# Design review: an antibody Fv against a bacterial DUF1330 domain-containing protein

Target sequence: MTIKVIGLIQLNDLEAFEEYRSQVGDTVSLYQGKILSRGSFNTFLWNELKCDSFSAFVELEFPDLEHSESWANSPEYQNLLAIRSKAMKLTLFSVSV

Starting Fv: VH: QVQLVQSGAEVKKPGASVKVSCKAFGYTSTIPTVHWVRQAPGQGLEWVGWINPLTGDTNYAQKFQGRVTMTRDTSISTAYMELSRLRSDDTAVYYCARGGIGTVGFAIWGQGTMVTVSS VL: DIQMTQSPSSVSASVGDRVTIACRASESIMFYLNWYQQRPGKAPQLLIYAAILLHSGVPSRFSGSGSGTDFTLTINSLQPEDFATYYCQQDFTEPYTFGGGTKLEIK

Co-folded model of the target and the binder:
């Protein structure tokens, strides 16, 4: 079972976002993850969960839940939280597929 | 301050292999991902692939799959690109490049390595 | 693969002119678009990243605009050193493809 990690991104600061993404890929790779896809938000077809608006999404993949959790809690990724907070508001969650 | 210095020009025959090196100077922390880009004489730029020198992970453009191998030697801050089964249309300048401070865009380029493939 | 199409392939202009160069992606790349300048015999140099952000040390006469699929590089008041070839490149998804280039020549 692989784990997908989905990020819903409300972009706040483009320069900070570029700084964040210049570093985040290495942290994902260090924990055997990959960045699979990116995209822009189009529209809610339904929104019964009352999700806040966002502008972009990202999809990561990890071998299993343990790797995804190790990455999320890692010193390497945690060192990016300050610049991430300047760049965006982020909801990041995992699903099994 | 950050520099990428590449190995010298090479002349090869069809069917041979070439290995180009890219040594990084001026780094004080982790070695960032190195990209390779080529340019045939009078032509545009073509992305070949990248290597993450920390993990050794690579990704190659489909056109080069099976012919290109990227490696690194972290002890000397050097990335390598090897291209095998050379053809005359592989004649090009080969560049290494990386992102700059705060951007993924290629702010830092090596000087280029001319590889000439001729019979 | 995302195809990047630049137009025109070449343009003749005079010092002081305003020049625009277009770049079109075959599918949306949001703002993941870079512009490079390449002078003859030299490695490319980054001008603009994230479609609109000016790289450090690049003169303010250069500007980028656009998002999604349609992008423009503008050079206001062309200088002699601006006669070069310009490339767009997407870094949205691998392979990180380049446009075919636009050669800017002195008229």
């Amino acid at each position: 079972m692989t784990i997908k990690v989905i990020g819903l991104i409300q972009l706040n600061d483009l320069e900070a976002f570029e700084e964040y993404r210049s570093q985040v890929g290495d942290t994902v790779s260090l924990y055997q993850g990959k960045i699979l896809s990116r995209g822009s938000f189009n529209t809610f077809l339904w929104n019964e969960l009352k999700c806040d608006s966002f502008s972009a999404f990202v999809e990561l993949e990890f071998p299993d839940l343990e790797h995804s959790e190790s990455w999320a809690n890692s010193p390497e990724y945690q060192n990016l939280l300050a610049i991430r907070s300047k760049a965006m508001k982020l909801t990041l969650f995992s699903v099994s597929v | 301050q950050v520099q990428l210095v590449q190995s010298g020009a090479e002349v090869k025959k069809p069917g041979a292999s070439v290995k180009v090196s890219c040594k990084a100077f001026g780094y004080t922390s982790t070695i960032p991902t190195v990209h390779w880009v080529r340019q045939a004489p009078g032509q545009g730029l073509e992305w070949v692939g990248w290597i993450n020198p920390l993990t050794g992970d690579t990704n190659y453009a489909q056109k080069f799959q099976g012919r290109v191998t990227m490696t690194r030697d972290t002890s000397i801050s050097t990335a390598y690109m090897e291209l095998s089964r050379l053809r005359s249309d592989d004649t090009a300048v080969y560049y290494c490049a990386r992102g700059g401070i705060g951007t993924v865009g290629f702010a830092i380029w090596g000087q280029g390595t001319m590889v000439t493939v001729s019979s | 693969d995302i195809q990047m199409t630049q137009s025109p392939s070449s343009v003749s202009a005079s010092v002081g002119d305003r020049v625009t160069i277009a770049c079109r992606a075959s599918e949306s790349i949001m703002f993941y678009l870079n512009w490079y300048q390449q002078r003859p015999g030299k490695a490319p140099q980054l001008l603009i990243y994230a479609a609109i952000l000016l790289h450090s040390g690049v003169p303010s006469r250069f500007s980028g605009s656009g998002s999604g699929t349609d992008f423009t590089l503008t050079i206001n008041s062309l200088q002699p050193e601006d006669f070069a070839t310009y490339y767009c490149q997407q870094d949205f998804t691998e392979p990180y493809t380049f446009g075919g280039g636009t050669k800017l020549e002195i008229k």

The site covered a helical stretch of the target, including Glu18, Arg21 and Asp26, and nearby strand residues such as Leu11 and Arg38. Antibody residues are marked VH or VL, and unmarked residues belong to the target. Numbering is sequential along each chain. All structures and binding effects were computed, and experiments would be needed to confirm them.

## Variant 1

The swap was VH threonine 103 to asparagine, in CDR-H3, where threonine hydrogen-bonded to Glu18. It was predicted to impair binding severely. No reliable complex emerged. Asparagine can also donate hydrogen bonds, so threonine's shorter reach or branched shape probably mattered.

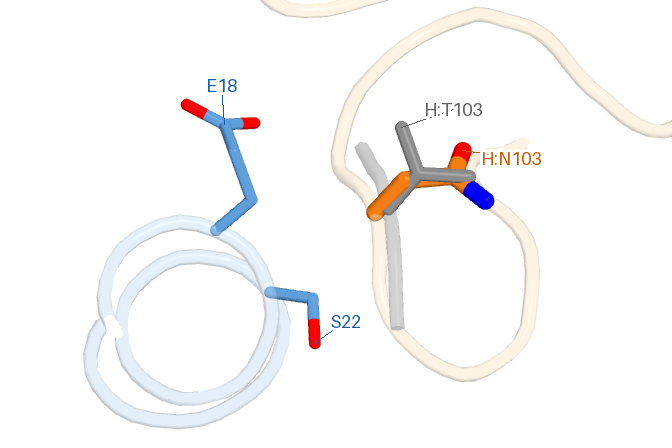
VH threonine 103 to asparagine near Glu18 and Ser22, with the old side chain gray, the new one orange and target residues blue. The close-ups each come from a single predicted structure, whose polar contacts are dashed; a bond that most other predictions lack is treated as absent in the text.

## Variant 2

VH threonine 33 to arginine and VH threonine 103 to glycine replaced hydrogen-bond partners of Asp26 and Glu18, respectively. The calculation strongly disfavored the pair and could not place the Fv with confidence. Arginine may have been too long despite its complementary charge, or glycine may have loosened CDR-H3.

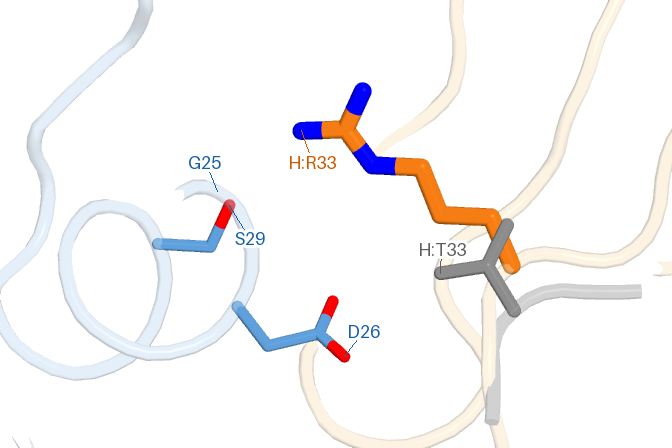
VH threonine 33 to arginine, with Gly25, Asp26 and Ser29.

## Variant 3

VH threonine 103 to alanine changed the Glu18 partner alone. By the model, this Fv was far less likely to bind, and its placement was uncertain. Alanine is unlikely to clash, which suggested a need for threonine's hydroxyl or branching.

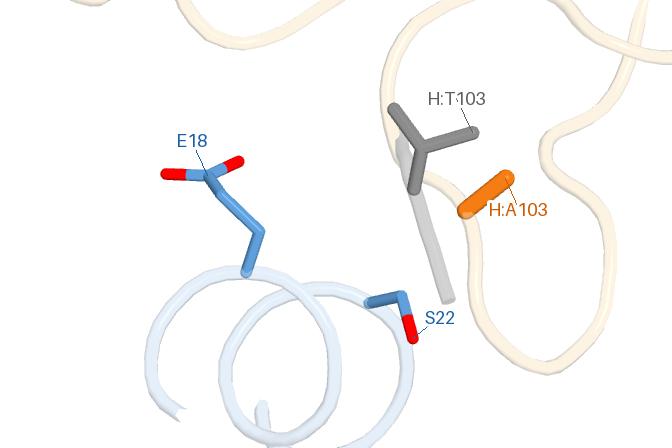
VH threonine 103 to alanine, with Glu18 and Ser22.

## Variant 4

VH asparagine 52 to arginine accompanied VL aspartate 91 to glutamate. The asparagine had hydrogen-bonded to Asp26, and the aspartate had formed a salt bridge with Arg21. Predicted binding was much weaker, with no dependable structure to inspect. Either longer side chain could have overshot its partner.

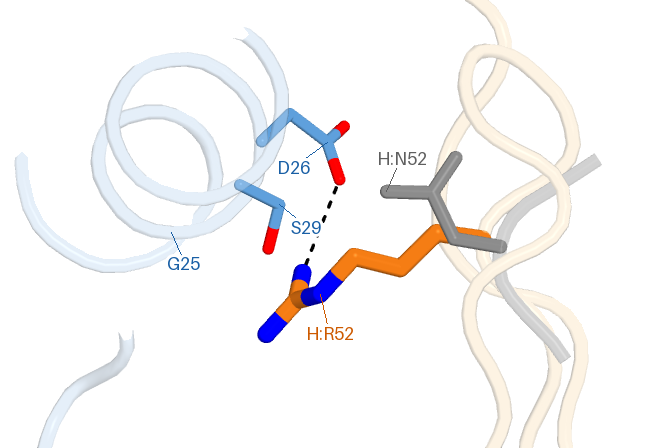
VH asparagine 52 to arginine, with Gly25, Asp26 and Ser29.

## Variant 5

This variant combined VH valine 104 to glutamine, VL methionine 30 to tyrosine and VL phenylalanine 92 to tryptophan. Valine had rested against Arg21 and Ser22, methionine against Gly39 and Ser40, and phenylalanine against Arg38 and Gly39. The valine and phenylalanine also made backbone hydrogen bonds to Glu18 and Arg38, respectively.

The set was heavily disfavored by the calculation. Its contacts were unresolved, but all three side chains grew, making crowding plausible.

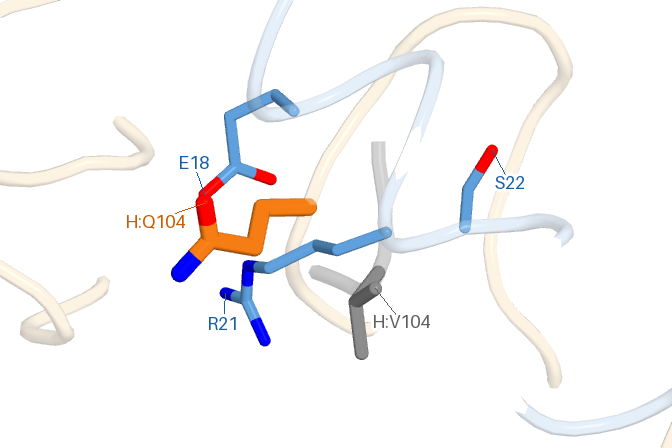
VH valine 104 to glutamine, overlaid on the earlier pose beside Glu18, Arg21 and Ser22.

## Variant 6

In VH, threonine 33 to leucine and asparagine 52 to aspartate replaced two partners of Asp26, while threonine 103 to lysine replaced one of Glu18. The model judged binding far less likely and settled on no convincing arrangement. Lost hydrogen bonds or repulsion between the new aspartate and Asp26 could have contributed.

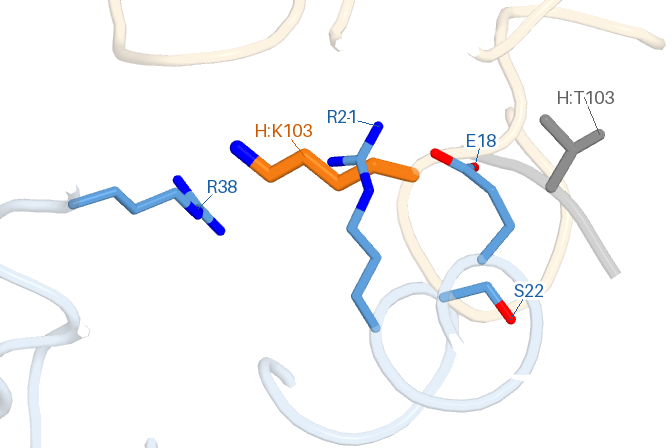
VH threonine 103 to lysine, overlaid on the earlier pose beside Glu18, Arg21, Ser22 and Arg38.

## Variant 7

CDR-H2 received VH leucine 54 to lysine and VH threonine 55 to valine. Leucine had grazed Leu30, while threonine lay against Ser29 and Leu30. The pair was predicted to improve binding and replaced the starting Fv as the incumbent.

VH Val55 kept both contacts, VH Lys54 brushed Asp26 and Leu30, and VL Met30 lost contact with Gly39. Valine's methyl in place of a hydroxyl may have suited nonpolar Leu30, and lysine may have attracted Asp26. Neither swap was tested alone.

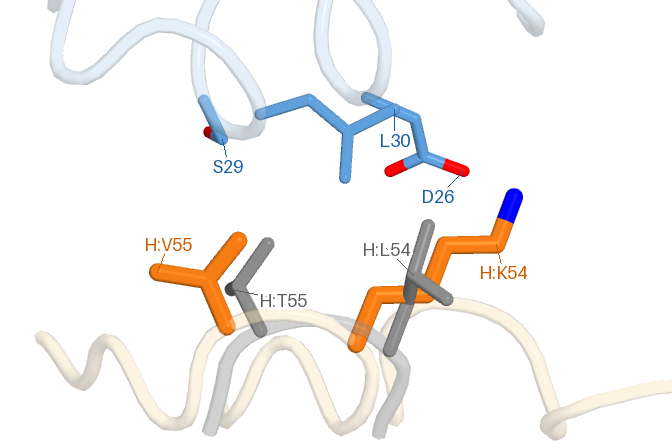
VH threonine 55 to valine and VH leucine 54 to lysine, with Asp26, Ser29 and Leu30.

## Variant 8

VH glycine 99 to proline altered a CDR-H3 position with no lasting target contact. The variant was predicted to bind more weakly than the incumbent. Proline made no lasting contact either, so contacts did not explain the loss. Its ring may have strained the loop.

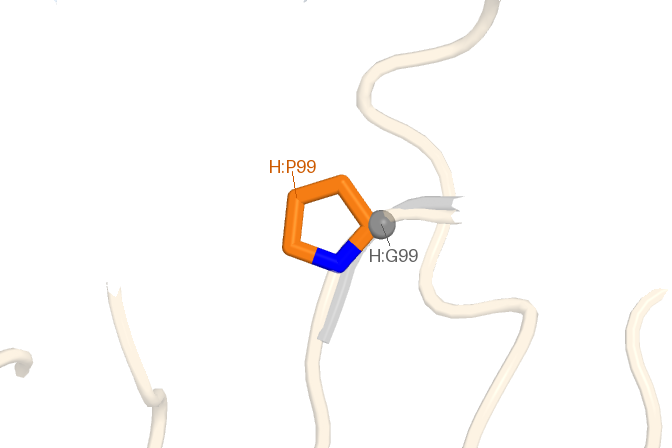
VH glycine 99 to proline, with no target residue near enough to draw.

## Variant 9

VH valine 55 to threonine reversed the swap beside Ser29 and Leu30. With it came VH valine 104 to proline, where valine touched Arg21 and Ser22 and made a backbone hydrogen bond to Glu18. Together they were predicted to impair binding greatly.

VH Thr55 retained only Leu30. VH Pro104 lay against Glu18 and Arg21 without the backbone bond, and VH Thr103 also lost its bond to Glu18. Proline lacks an amide hydrogen, making it the likelier cause, though the reversion may have contributed.

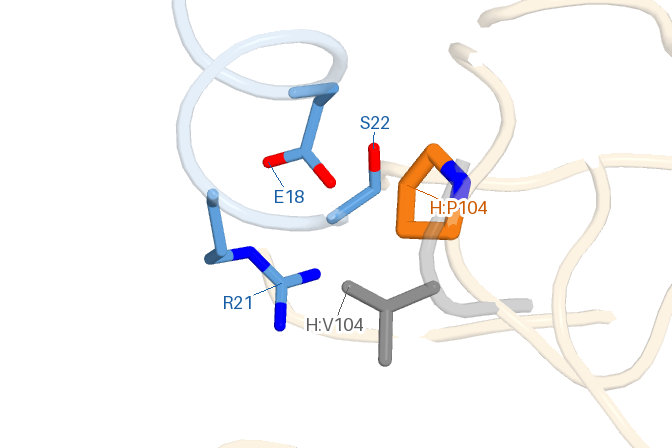
VH valine 104 to proline, with Glu18, Arg21 and Ser22.

## Variant 10

VH glycine 100 to threonine added a side chain where CDR-H3 made no persistent target contact. The calculation favored this variant, which became the incumbent.

Threonine only skimmed Ser22, but neighboring VH Ile101 now packed against Glu19 and Gln23, and VL Met30 regained Gly39. The benefit was probably indirect, with a branched residue steadying the loop where glycine had allowed movement.

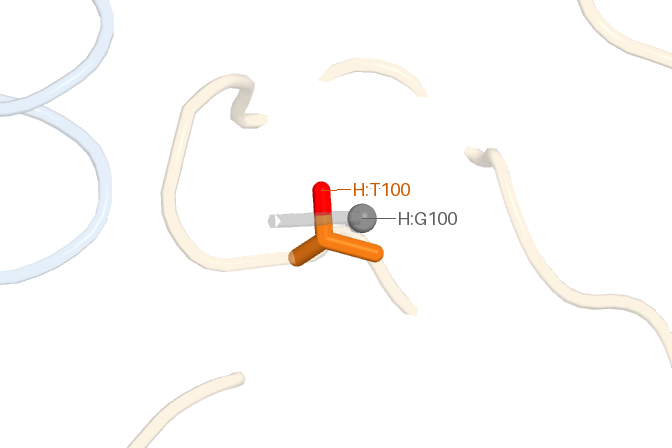
VH glycine 100 to threonine, with no target residue near enough to draw.

## Variant 11

VL tyrosine 32 to aspartate replaced a CDR-L1 ring lying against Arg21 and Arg38. By the model, the variant was much less likely to bind than the incumbent.

Aspartate formed salt bridges with both arginines but sat close to negatively charged Glu18. VH Ile101 lost Glu19, although contacts appeared elsewhere with Ser29, Leu30 and Ala56. Repulsion and the loss of aromatic packing probably outweighed the new salt bridges.

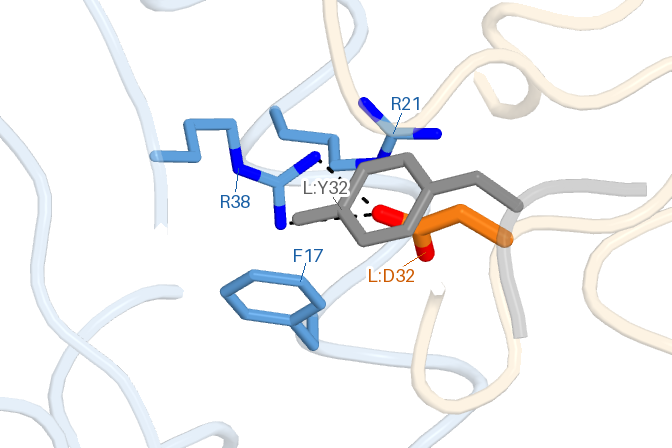
VL tyrosine 32 to aspartate, with Phe17, Arg21 and Arg38.

## Variant 12

The swaps were VH isoleucine 31 to leucine beside Ser22, VH valine 55 to isoleucine beside Ser29 and Leu30, and VL tyrosine 32 to histidine beside Arg21 and Arg38. Far weaker binding was predicted, and no trustworthy complex resulted. Losing the tyrosine was again a plausible cause, but either reshaped aliphatic side chain could also have fitted poorly.

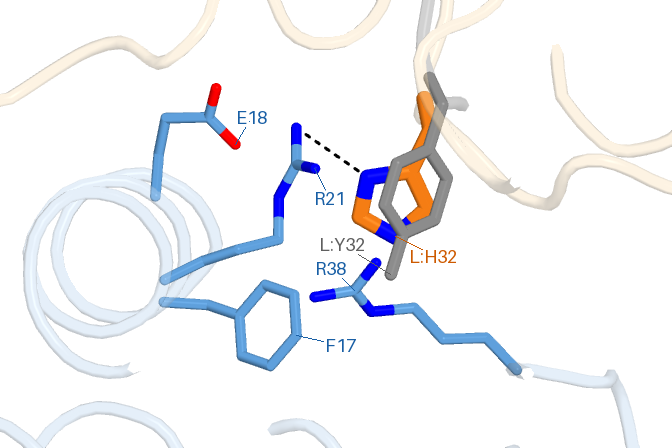
VL tyrosine 32 to histidine, with Phe17, Glu18, Arg21 and Arg38.

## Variant 13

VH received serine 29 to aspartate and proline 32 to asparagine in CDR-H1, plus proline 53 to threonine in CDR-H2. Of these, only VH Pro32 had reached the target, lightly touching Asp26. This Fv was predicted to bind more tightly, and all three swaps were carried forward.

VH Asn32 made both backbone and side-chain hydrogen bonds to Asp26, and VH Asp57 gained one to Ser29. The other two new residues made no sustained contact. Freeing a backbone amide beside Asp26 plausibly helped, although the swaps were not separated.

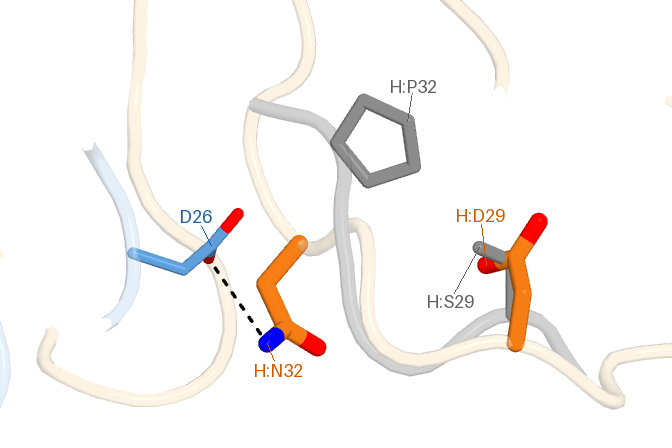
VH proline 32 to asparagine and VH serine 29 to aspartate, with Asp26 and the old Fv overlaid on the new pose.

## Variant 14

VH asparagine 32 to phenylalanine replaced the residue doubly bonded to Asp26. The calculation disfavored it relative to the incumbent. The backbone bond survived and VH Thr33 gained a bond to Asp26, but ring packing replaced the side-chain bond. A bulky nonpolar ring probably suited the carboxylate poorly.

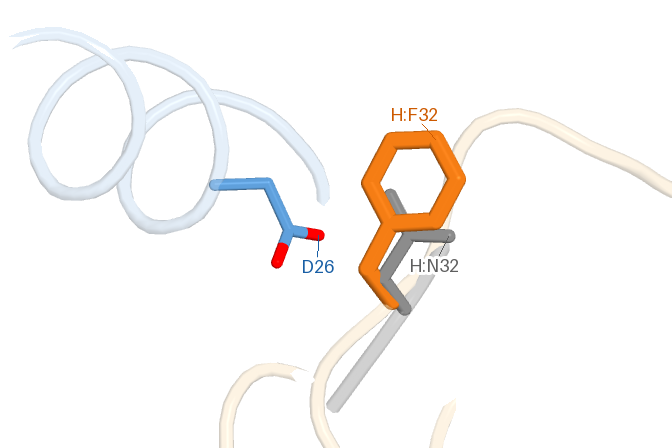
VH asparagine 32 to phenylalanine, with Asp26.

## Variant 15

VH threonine 30 to serine changed a residue that grazed Gln23 and Asp26, while VH asparagine 32 to histidine changed the Asp26 partner again. Predicted binding was essentially unchanged, and the incumbent stayed.

Serine kept the light contacts. Like phenylalanine, histidine retained the backbone bond and leaned on Asp26, which again bonded to VH Thr33. Asparagine's side-chain bond therefore seemed dispensable. Histidine's smaller, polar ring may have been better tolerated, unless serine compensated.

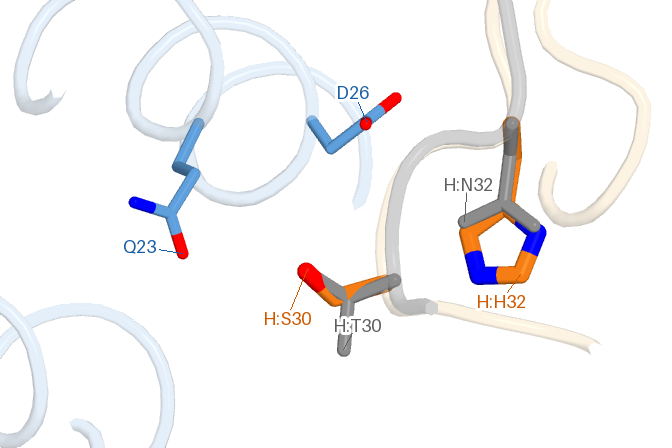
VH asparagine 32 to histidine and VH threonine 30 to serine, with Gln23 and Asp26.

## The final design and the target's preferences

Variant 13 was the best overall: VH: QVQLVQSGAEVKKPGASVKVSCKAFGYTDTINTVHWVRQAPGQGLEWVGWINTKVGDTNYAQKFQGRVTMTRDTSISTAYMELSRLRSDDTAVYYCARGTIGTVGFAIWGQGTMVTVSS VL: DIQMTQSPSSVSASVGDRVTIACRASESIMFYLNWYQQRPGKAPQLLIYAAILLHSGVPSRFSGSGSGTDFTLTINSLQPEDFATYYCQQDFTEPYTFGGGTKLEIK

It carried VH Asp29, Asn32, Thr53, Lys54, Val55 and Thr100, with VL unchanged. By the model, it was far more likely to bind than the starting Fv, and its interface was confidently predicted.

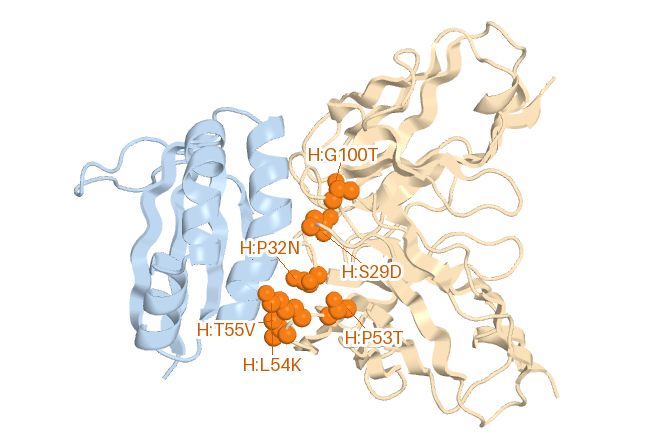
The final complex, with the target pale blue, the Fv pale orange and side chains differing from the start as orange spheres.

The predictions favored compact hydrogen-bond donors at the target's acids: VH Thr103 and the backbone of VH Val104 at Glu18, and VH Asn52 with a polar residue at VH 32 at Asp26. Between them, VH Thr100 and VH Ile101 made backbone bonds to Ser22 in the final model. VH Lys54 and VH Val55 were favored as a pair against Leu30.

VL supplied the preferred tyrosine at position 32 against Phe17, Arg21 and Arg38, alongside VL Asp91 at Arg21 and VL Phe92 at Arg38. VL Phe31 and CDR-L2 covered the nonpolar patch around Leu14 but were never varied.

The calculations argued against replacing VH Thr103 and against proline at VH 99, phenylalanine at VH 32 or aspartate at VL 32. Proline at VH 104 and larger side chains at VH 33, 52 and 104 or VL 30, 91 and 92 also looked risky, though that evidence came only from combined swaps.